The target is a bacterial Knr4/Smi1-like domain-containing protein.

Target sequence: MAKNADESAVAEAVERLKSLAEEVEDLTVEFSKPVTAAEVAKLEKKFKLKLPPSYVHFIRTYGTFKVLHGGRELIGMEEPGFLRAAAPDASDAVNGDDPDVEEAINEALFFQRADDDAVDNFWCFNPRDVTPEGEMGVVGYYHDETFELPQLLGTKNARHFRAFPAHIVEVIDELIENFAEA

Starting minibinder: GLFFLMYIKRLKELLTEEQIKNLEELAKNPEEAKKKAAKKGMTPEEQEDFIIFVQVMLTGKANPNLERIAKNRKKILIVLAEVIEELAKEQ

Structure prediction before any mutation:
Amino acid sequence: MAKNADESAVAEAVERLKSLAEEVEDLTVEFSKPVTAAEVAKLEKKFKLKLPPSYVHFIRTYGTFKVLHGGRELIGMEEPGFLRAAAPDASDAVNGDDPDVEEAINEALFFQRADDDAVDNFWCFNPRDVTPEGEMGVVGYYHDETFELPQLLGTKNARHFRAFPAHIVEVIDELIENFAEA
Amino acid sequence: GLFFLMYIKRLKELLTEEQIKNLEELAKNPEEAKKKAAKKGMTPEEQEDFIIFVQVMLTGKANPNLERIAKNRKKILIVLAEVIEELAKEQ
Repeated sequence: MAKNADESAVAEAVERLKSLAEEVEDLTVEFSKPVTAAEVAKLEKKFKLKLPPSYVHFIRTYGTFKVLHGGRELIGMEEPGFLRAAAPDASDAVNGDDPDVEEAINEALFFQRADDDAVDNFWCFNPRDVTPEGEMGVVGYYHDETFELPQLLGTKNARHFRAFPAHIVEVIDELIENFAEA
Repeated sequence: GLFFLMYIKRLKELLTEEQIKNLEELAKNPEEAKKKAAKKGMTPEEQEDFIIFVQVMLTGKANPNLERIAKNRKKILIVLAEVIEELAKEQ
């Protein structure tokens, strides 16, 4: 049972994604087994931080998912990992010398591969952008490229903050729109 | 792909209303946009990519050239940041 508006929006988006897979030829959505509380605790111990409650709810409820079209993976959630371990040379093309940006990159925790088409790209949690409730801002990273950070274009706008529920709904709805426009 | 289109659309959310207005005015004048990009060392093809990038960011509509543009996005982002600053000074 969804316990708030965000959980309801996510549940509805997941149902739209499943419906899309039934309507689009060669589109497959695969969900893993739901992640257990013990497995979440293991991840949190590994990274020495608490994962965002909304993300934990998602993986505890649905598991992780991937979307394939014609056997090619378009989107895939990943087991979380430090971005710096996967991309040792990670930097920001615009704000590379800003120590706050460098620290954010060093602390970034990826949870999703963006697009498997050309370059390893990740969506990451930013532990430096956290609410009192434990939700983290989600930022995009192209390998050796630019983070989607508030400092990127010189603005500190509250609209920059996007937690996991809004992010995953947007991912799903952009995917749906991609096939509707075809 | 999908990630890059989402990434571009999210860049617009980082901008103030004034910055968006300034870019919208620039986008209406492609020759001026090309001149600004050229001053930043962009080749003619890169100038076209810069204009397309700005248009996609402002409109949210995909473009057939997005894959090529994604490969050069680092330079485009640097130039965009500089152009945004220049446009603010021209006000």

All structures and binding outcomes here are computed predictions, and none has been measured.

Following L2I, F3D and I78V, how does the binder compare with the starting design, our first baseline? It is predicted to bind comparably, so the baseline stays. In the binder's first helix, F3 rests against the target's A114, N121, W123, G140 and Y142. Aspartate covers less of this patch but hydrogen-bonds to W123, which may compensate. Binder I2 keeps contact with target L175, and V78 settles against target A93.

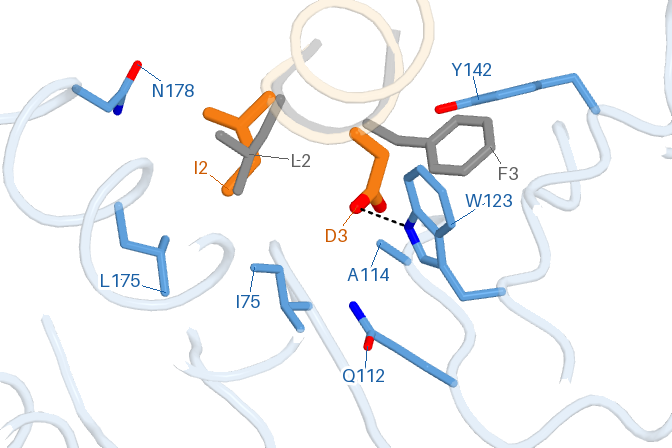
F3D and L2I near target W123, Y142 and L175, with old side chains gray, new ones orange and target residues blue. Dashes in these pictures mark polar contacts in a single prediction; some don't hold up in repeat predictions, and the text doesn't count them.

How does the F4V, R10W and R73H variant stack up against the baseline? Roughly level in predicted binding, and it is not kept. Binder R10 loses a salt bridge to target E170 and a hydrogen bond to H167. Tryptophan may make up for these by lying against target W123, V139 and E148 and bonding to the V138 backbone. Binder positions 4 and 73 both still touch target Y142.

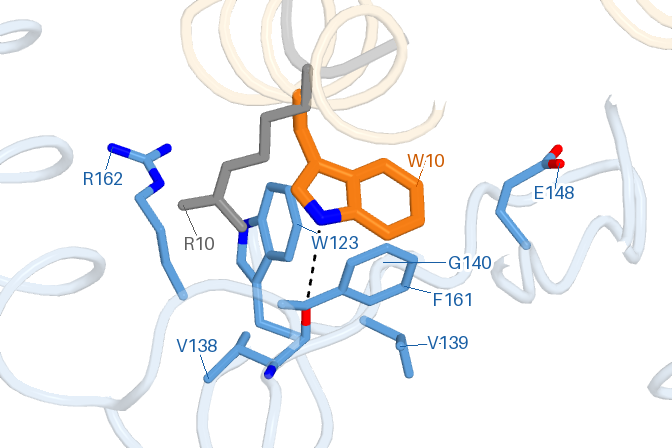
R10W beside target W123, V138, V139 and E148.

How does the variant with K9Q and R10M fare? Far worse, by prediction. In the baseline, these two first-helix residues form salt bridges with the target's E174 and E170. Removing both positive charges plausibly costs the helix its hold on that acidic patch, but the variant cannot be placed reliably, so its contacts are unknown.

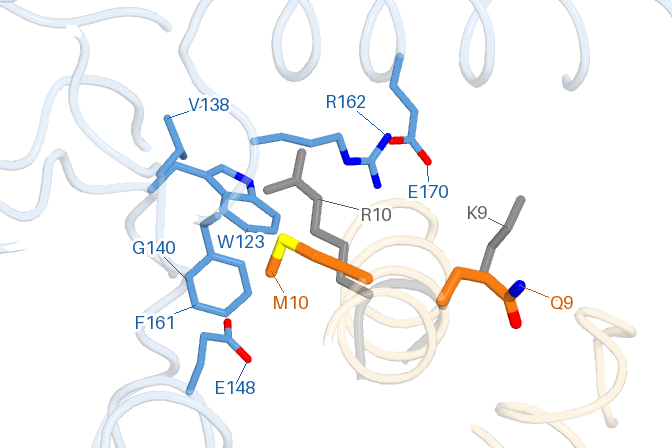
R10M and K9Q with target W123, R162 and E170.

Does the binder gain or lose affinity with L11I, E13K, L14S and R73L? Neither, in the prediction, and the baseline stands. At binder position 13, lysine replaces a salt bridge to target R162 with a like-charge encounter, though it also meets H160. Binder S14 and I11 only graze the target, while L73 keeps target Y142 but loses E145. The contacts don't explain why this costs so little.

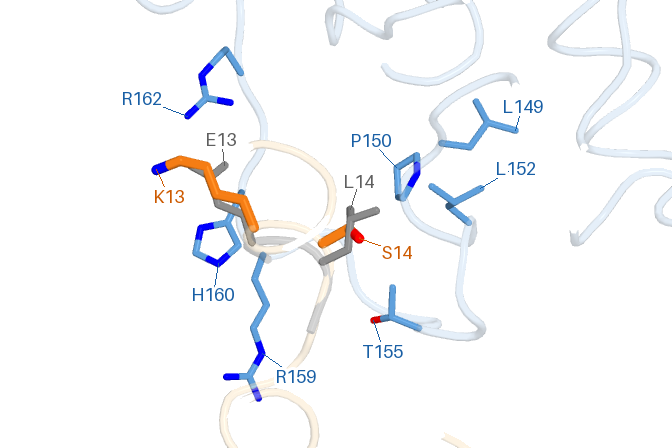
L14S and E13K near target P150, T155, H160 and R162.

Would Y7F and R73H strengthen the binder's grip? Yes, predicted binding improves, and this becomes the baseline. Without its hydroxyl, the binder's ring at position 7 adds target G140 and T146 to its contacts with Y142 and E148. In the sixth helix, binder H73 hydrogen-bonds to target T146. A snugger ring or the new bond could be responsible, but neither change is tested alone.

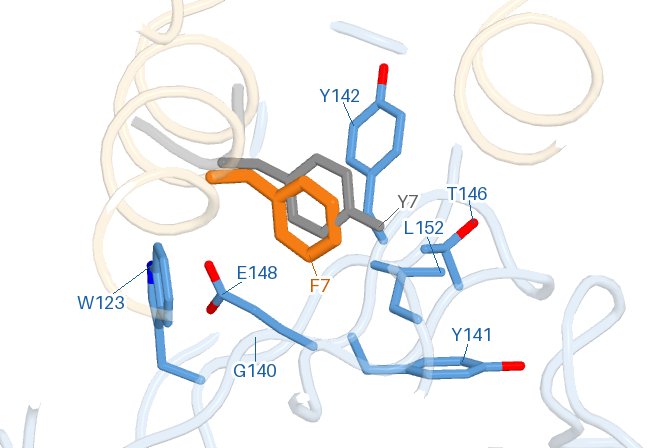
Y7F among target G140, Y142, T146 and E148.

After E13Q, L15W and I78V, how does binding compare with the new baseline? It is predicted to be worse. Binder Q13 still hydrogen-bonds to target R162 but cannot form the salt bridge. In the loop after the first helix, W15 trades leucine's contact with target L153 for a backbone hydrogen bond to R159. Binder L14 also loses target L149 and P150, so both charge pairing and packing may suffer.

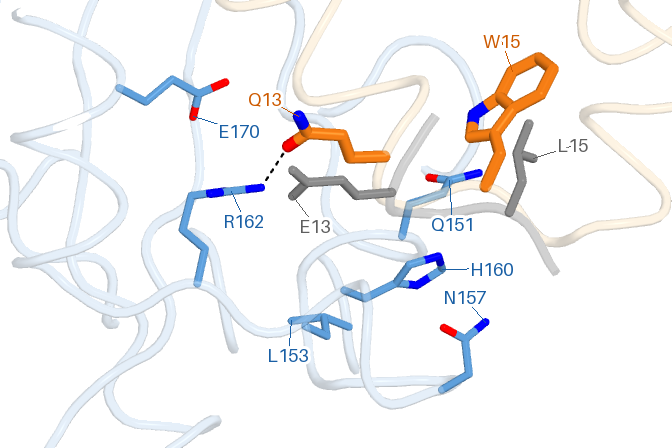
E13Q and L15W near target L153, H160 and R162.

Where does the Q19Y, I20Y and A70N variant stand against the baseline? Far behind it in predicted binding, with no dependable docked structure. Beforehand, binder Q19 only brushes target T155, binder A70 only brushes target Y142, and I20 has no consistent partner. Such sparse contacts don't explain the drop, although two bulky tyrosines might disturb the binder's own second helix.

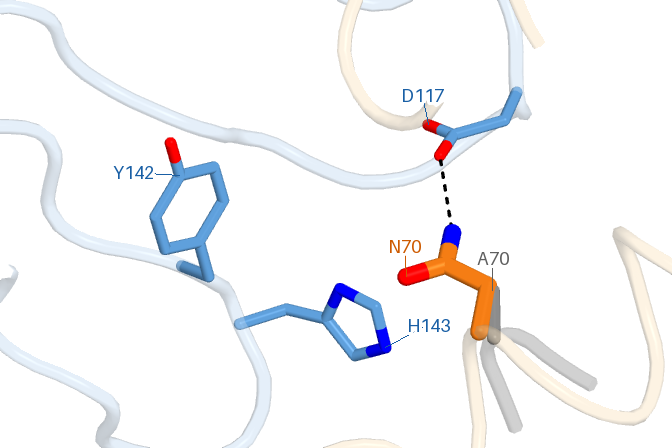
A70N with target D117, Y142 and H143.

How does the binder fare with G1S, F4M, L14Y and A70K? It is predicted to fare better, and all four changes carry forward. Binder Y14 keeps leucine's contacts with target E148, L149 and P150, trades L153 for A158 and R159, and hydrogen-bonds to R159 and the E148 backbone. A ring with a polar tip seems well suited to this loop. In the fifth helix, binder K70 forms a salt bridge with target D116. Binder S1 also bonds to D116, and M4 stays on target Y142. The credit belongs to the group.

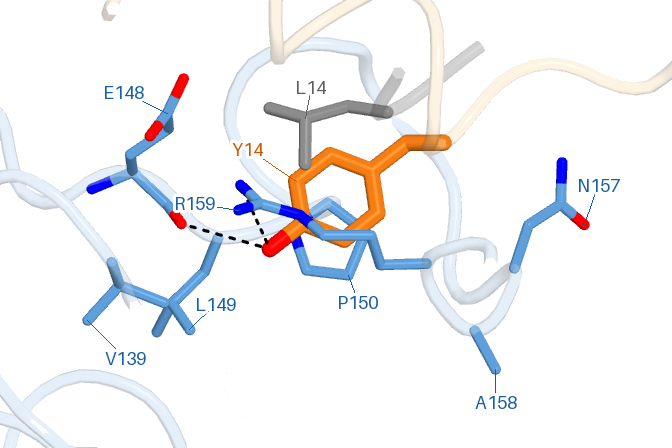
L14Y beside target E148, L149, P150 and R159.

Is affinity gained or lost with F3R, E13R and E67D? Predicted affinity falls sharply, and no trustworthy bound structure emerges. F3R puts a charge where the binder's ring lay against target W123 and Y142, while E13R reverses the charge that paired with target R162. Either could hurt. E67D leaves a negative charge at a position already close to the target's acidic D116 and D117.

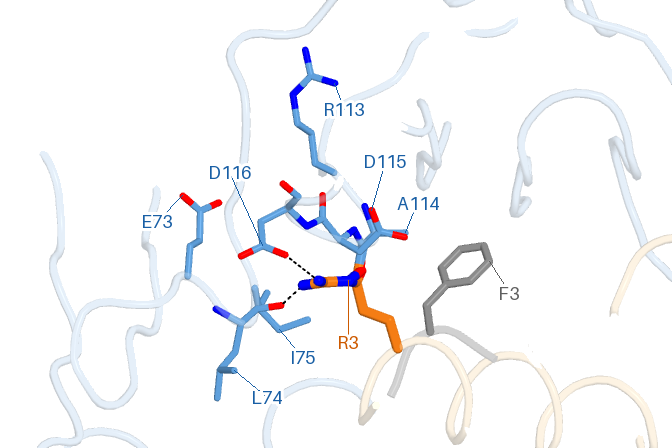
F3R with target I75, A114 and D116.

Would S1G, F7Y, Y14L and K70A tighten the grip? No, restoring these starting residues weakens predicted binding. Binder L14 touches target L152 in place of tyrosine's network of loop contacts, A70 cannot form the salt bridge to target D116, and G1 hardly reaches that aspartate. Binder Y7 meets target T146 instead of G140, E148 and L152. This fits the earlier gains without separating their causes.

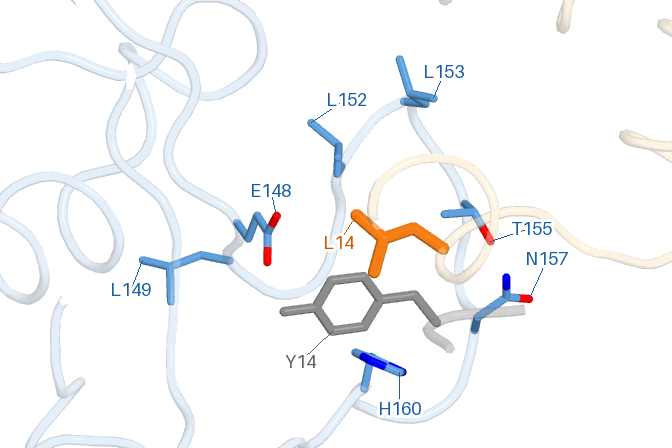
Y14L near target E148, L149, L152 and N157.

Following L2F, F3I and L11V, how does the binder compare with the baseline? It is expected to bind about as well, and the changes are dropped. Binder I3 sits by target A114 and D116, leaving N121, W123 and Y141. Binder F7 picks up those same three residues, which may cushion the loss. Binder F2 lies against target L175 and N178, while V11 scarcely reaches target E148.

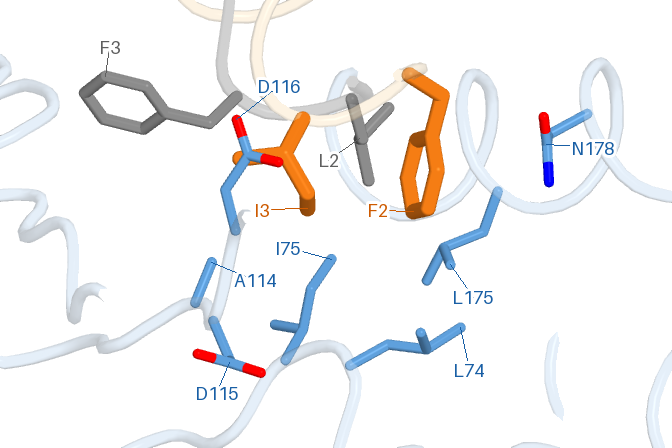
F3I and L2F near target A114, D116, L175 and N178.

How does the L5F, M6I and K35R variant stack up? It comes out ahead in predicted binding and becomes the baseline. Binder F5 rests on target E174, which leucine only grazed. Binder I6 keeps methionine's hydrophobic partners, target W123 and V171, and exchanges E170 for E174. Position 35, in the third helix, has no stable target contact before or after. Better packing by the first helix is therefore a reasonable guess.

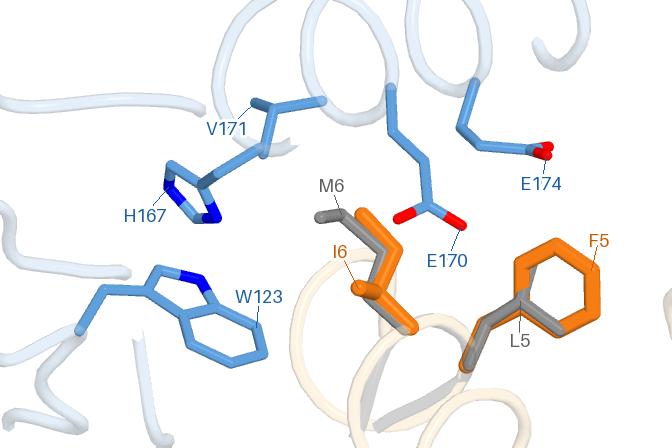
M6I and L5F beside target W123, V171 and E174.

How does a variant carrying I6V, E13S, T16Y and K74R fare? Worse, according to the prediction. The smaller V6 no longer reaches target V171, and S13 gives up salt bridges to target R159 and R162. Binder Y16 leans on target N157, but binder Y14 and Q19 lose their hydrogen bonds to it. Binder R74 stays beside target A93 and E145. Several losses probably add up.

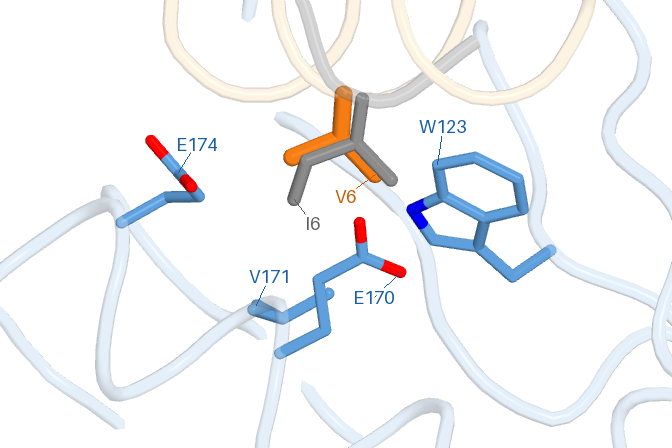
I6V with target W123, V171 and E174.

Do I6F, E13R, H73F and A81M raise or lower affinity? They lower predicted affinity greatly, and the binder shifts on the target. Binder F6 loses target W123 and V171, perhaps because the ring is too bulky there. Binder R13 pairs with target E170 but sits near the positive R162. In the sixth helix, F73 loses the hydrogen bond to target T146, and M81 meets target V94 instead of L153.

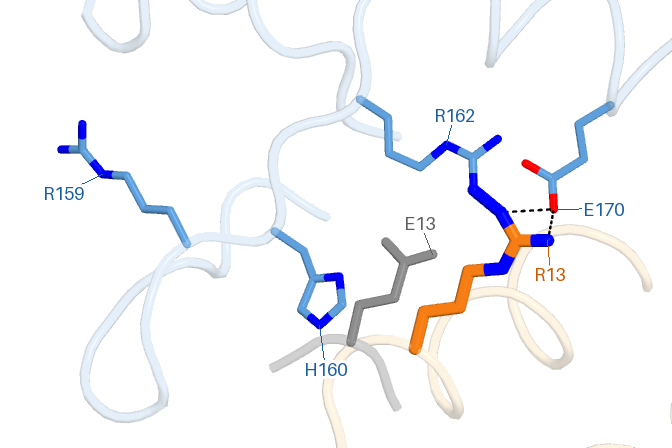
E13R among target R159, H160, R162 and E170.

Would Y14S and A81V give the binder a firmer hold? No, the modelled hold weakens. Serine seems too short to replace tyrosine across the target loop, losing the packing on E148, L149, P150 and R159 along with the hydrogen bonds. Binder F7 also loses target G140 and L152. Binder V81 keeps target L153 and adds V94, which apparently does not compensate.

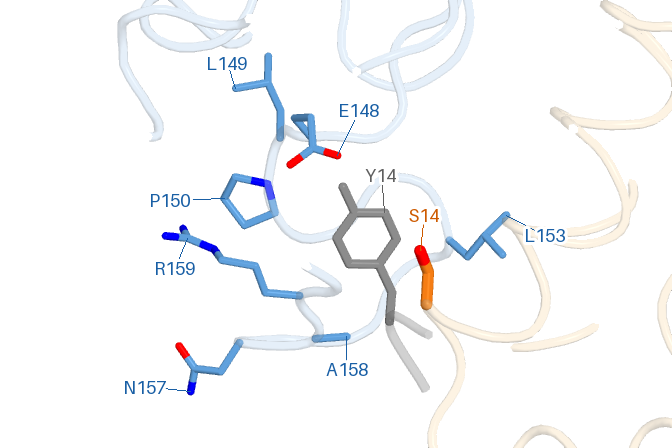
Y14S near target E148, L149, P150 and R159.

With F7L, K9R, K70A and K74R, how does binding compare with the baseline? It is predicted to be worse. Binder R9 preserves the salt bridges to target E170 and E174, and R74 remains by target A93 and E145. Likelier causes are A70, which forfeits salt bridges to target D116 and D117, and L7, which gains target W123 but loses L152.

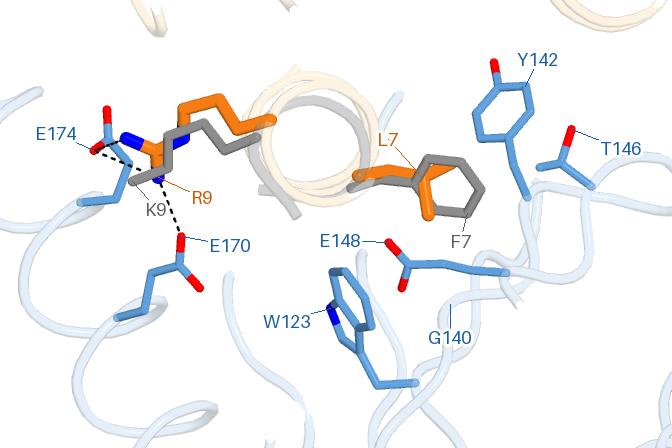
F7L and K9R with target W123, G140, E148, E170 and E174.

The best design overall is the baseline reached with L5F, M6I and K35R, which also carries G1S, F4M, Y7F, L14Y, A70K and R73H. It is predicted to bind far better than the start, with a confidently modelled interface.

Final sequence: SLFMFIFIKRLKEYLTEEQIKNLEELAKNPEEAKRKAAKKGMTPEEQEDFIIFVQVMLTGKANPNLERIKKNHKKILIVLAEVIEELAKEQ

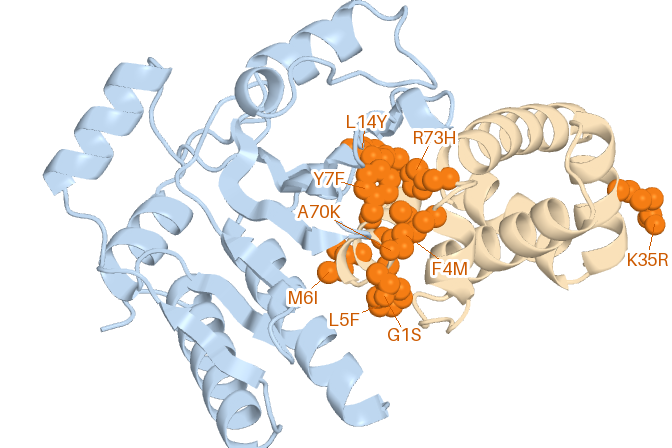
The final complex, with the target pale blue, the binder pale orange and side chains that differ from the start as orange spheres.

For this target, the predictions favor a first helix that presents hydrophobic side chains to the surface around W123, G140, Y142 and V171. The best binder uses phenylalanine at 3 and 7 and isoleucine at 6, with another phenylalanine at 5 against target E174. Position 3 has some latitude, since variants with aspartate or isoleucine there hold level. At 14, the predictions favor tyrosine, which both packs and hydrogen-bonds along the target loop from E148 to R159.

Around that core, they favor matched charges: binder K9 and R10 facing target E170 and E174, binder E13 facing target R159 and R162, and binder K70 facing target D116 and D117. The sixth helix adds a hydrogen bond from H73 to target T146 and hydrophobic contacts with target L152 and L153.

They argue against neutralizing binder positions 9 and 10 together, shrinking Y14, removing the charge at 70, or putting valine or phenylalanine at 6. Arginine at 3 or 13 appears only in variants predicted to be far worse, although one with lysine at 13 holds level. Because every variant combines several changes, these preferences are inferences from groups of changes.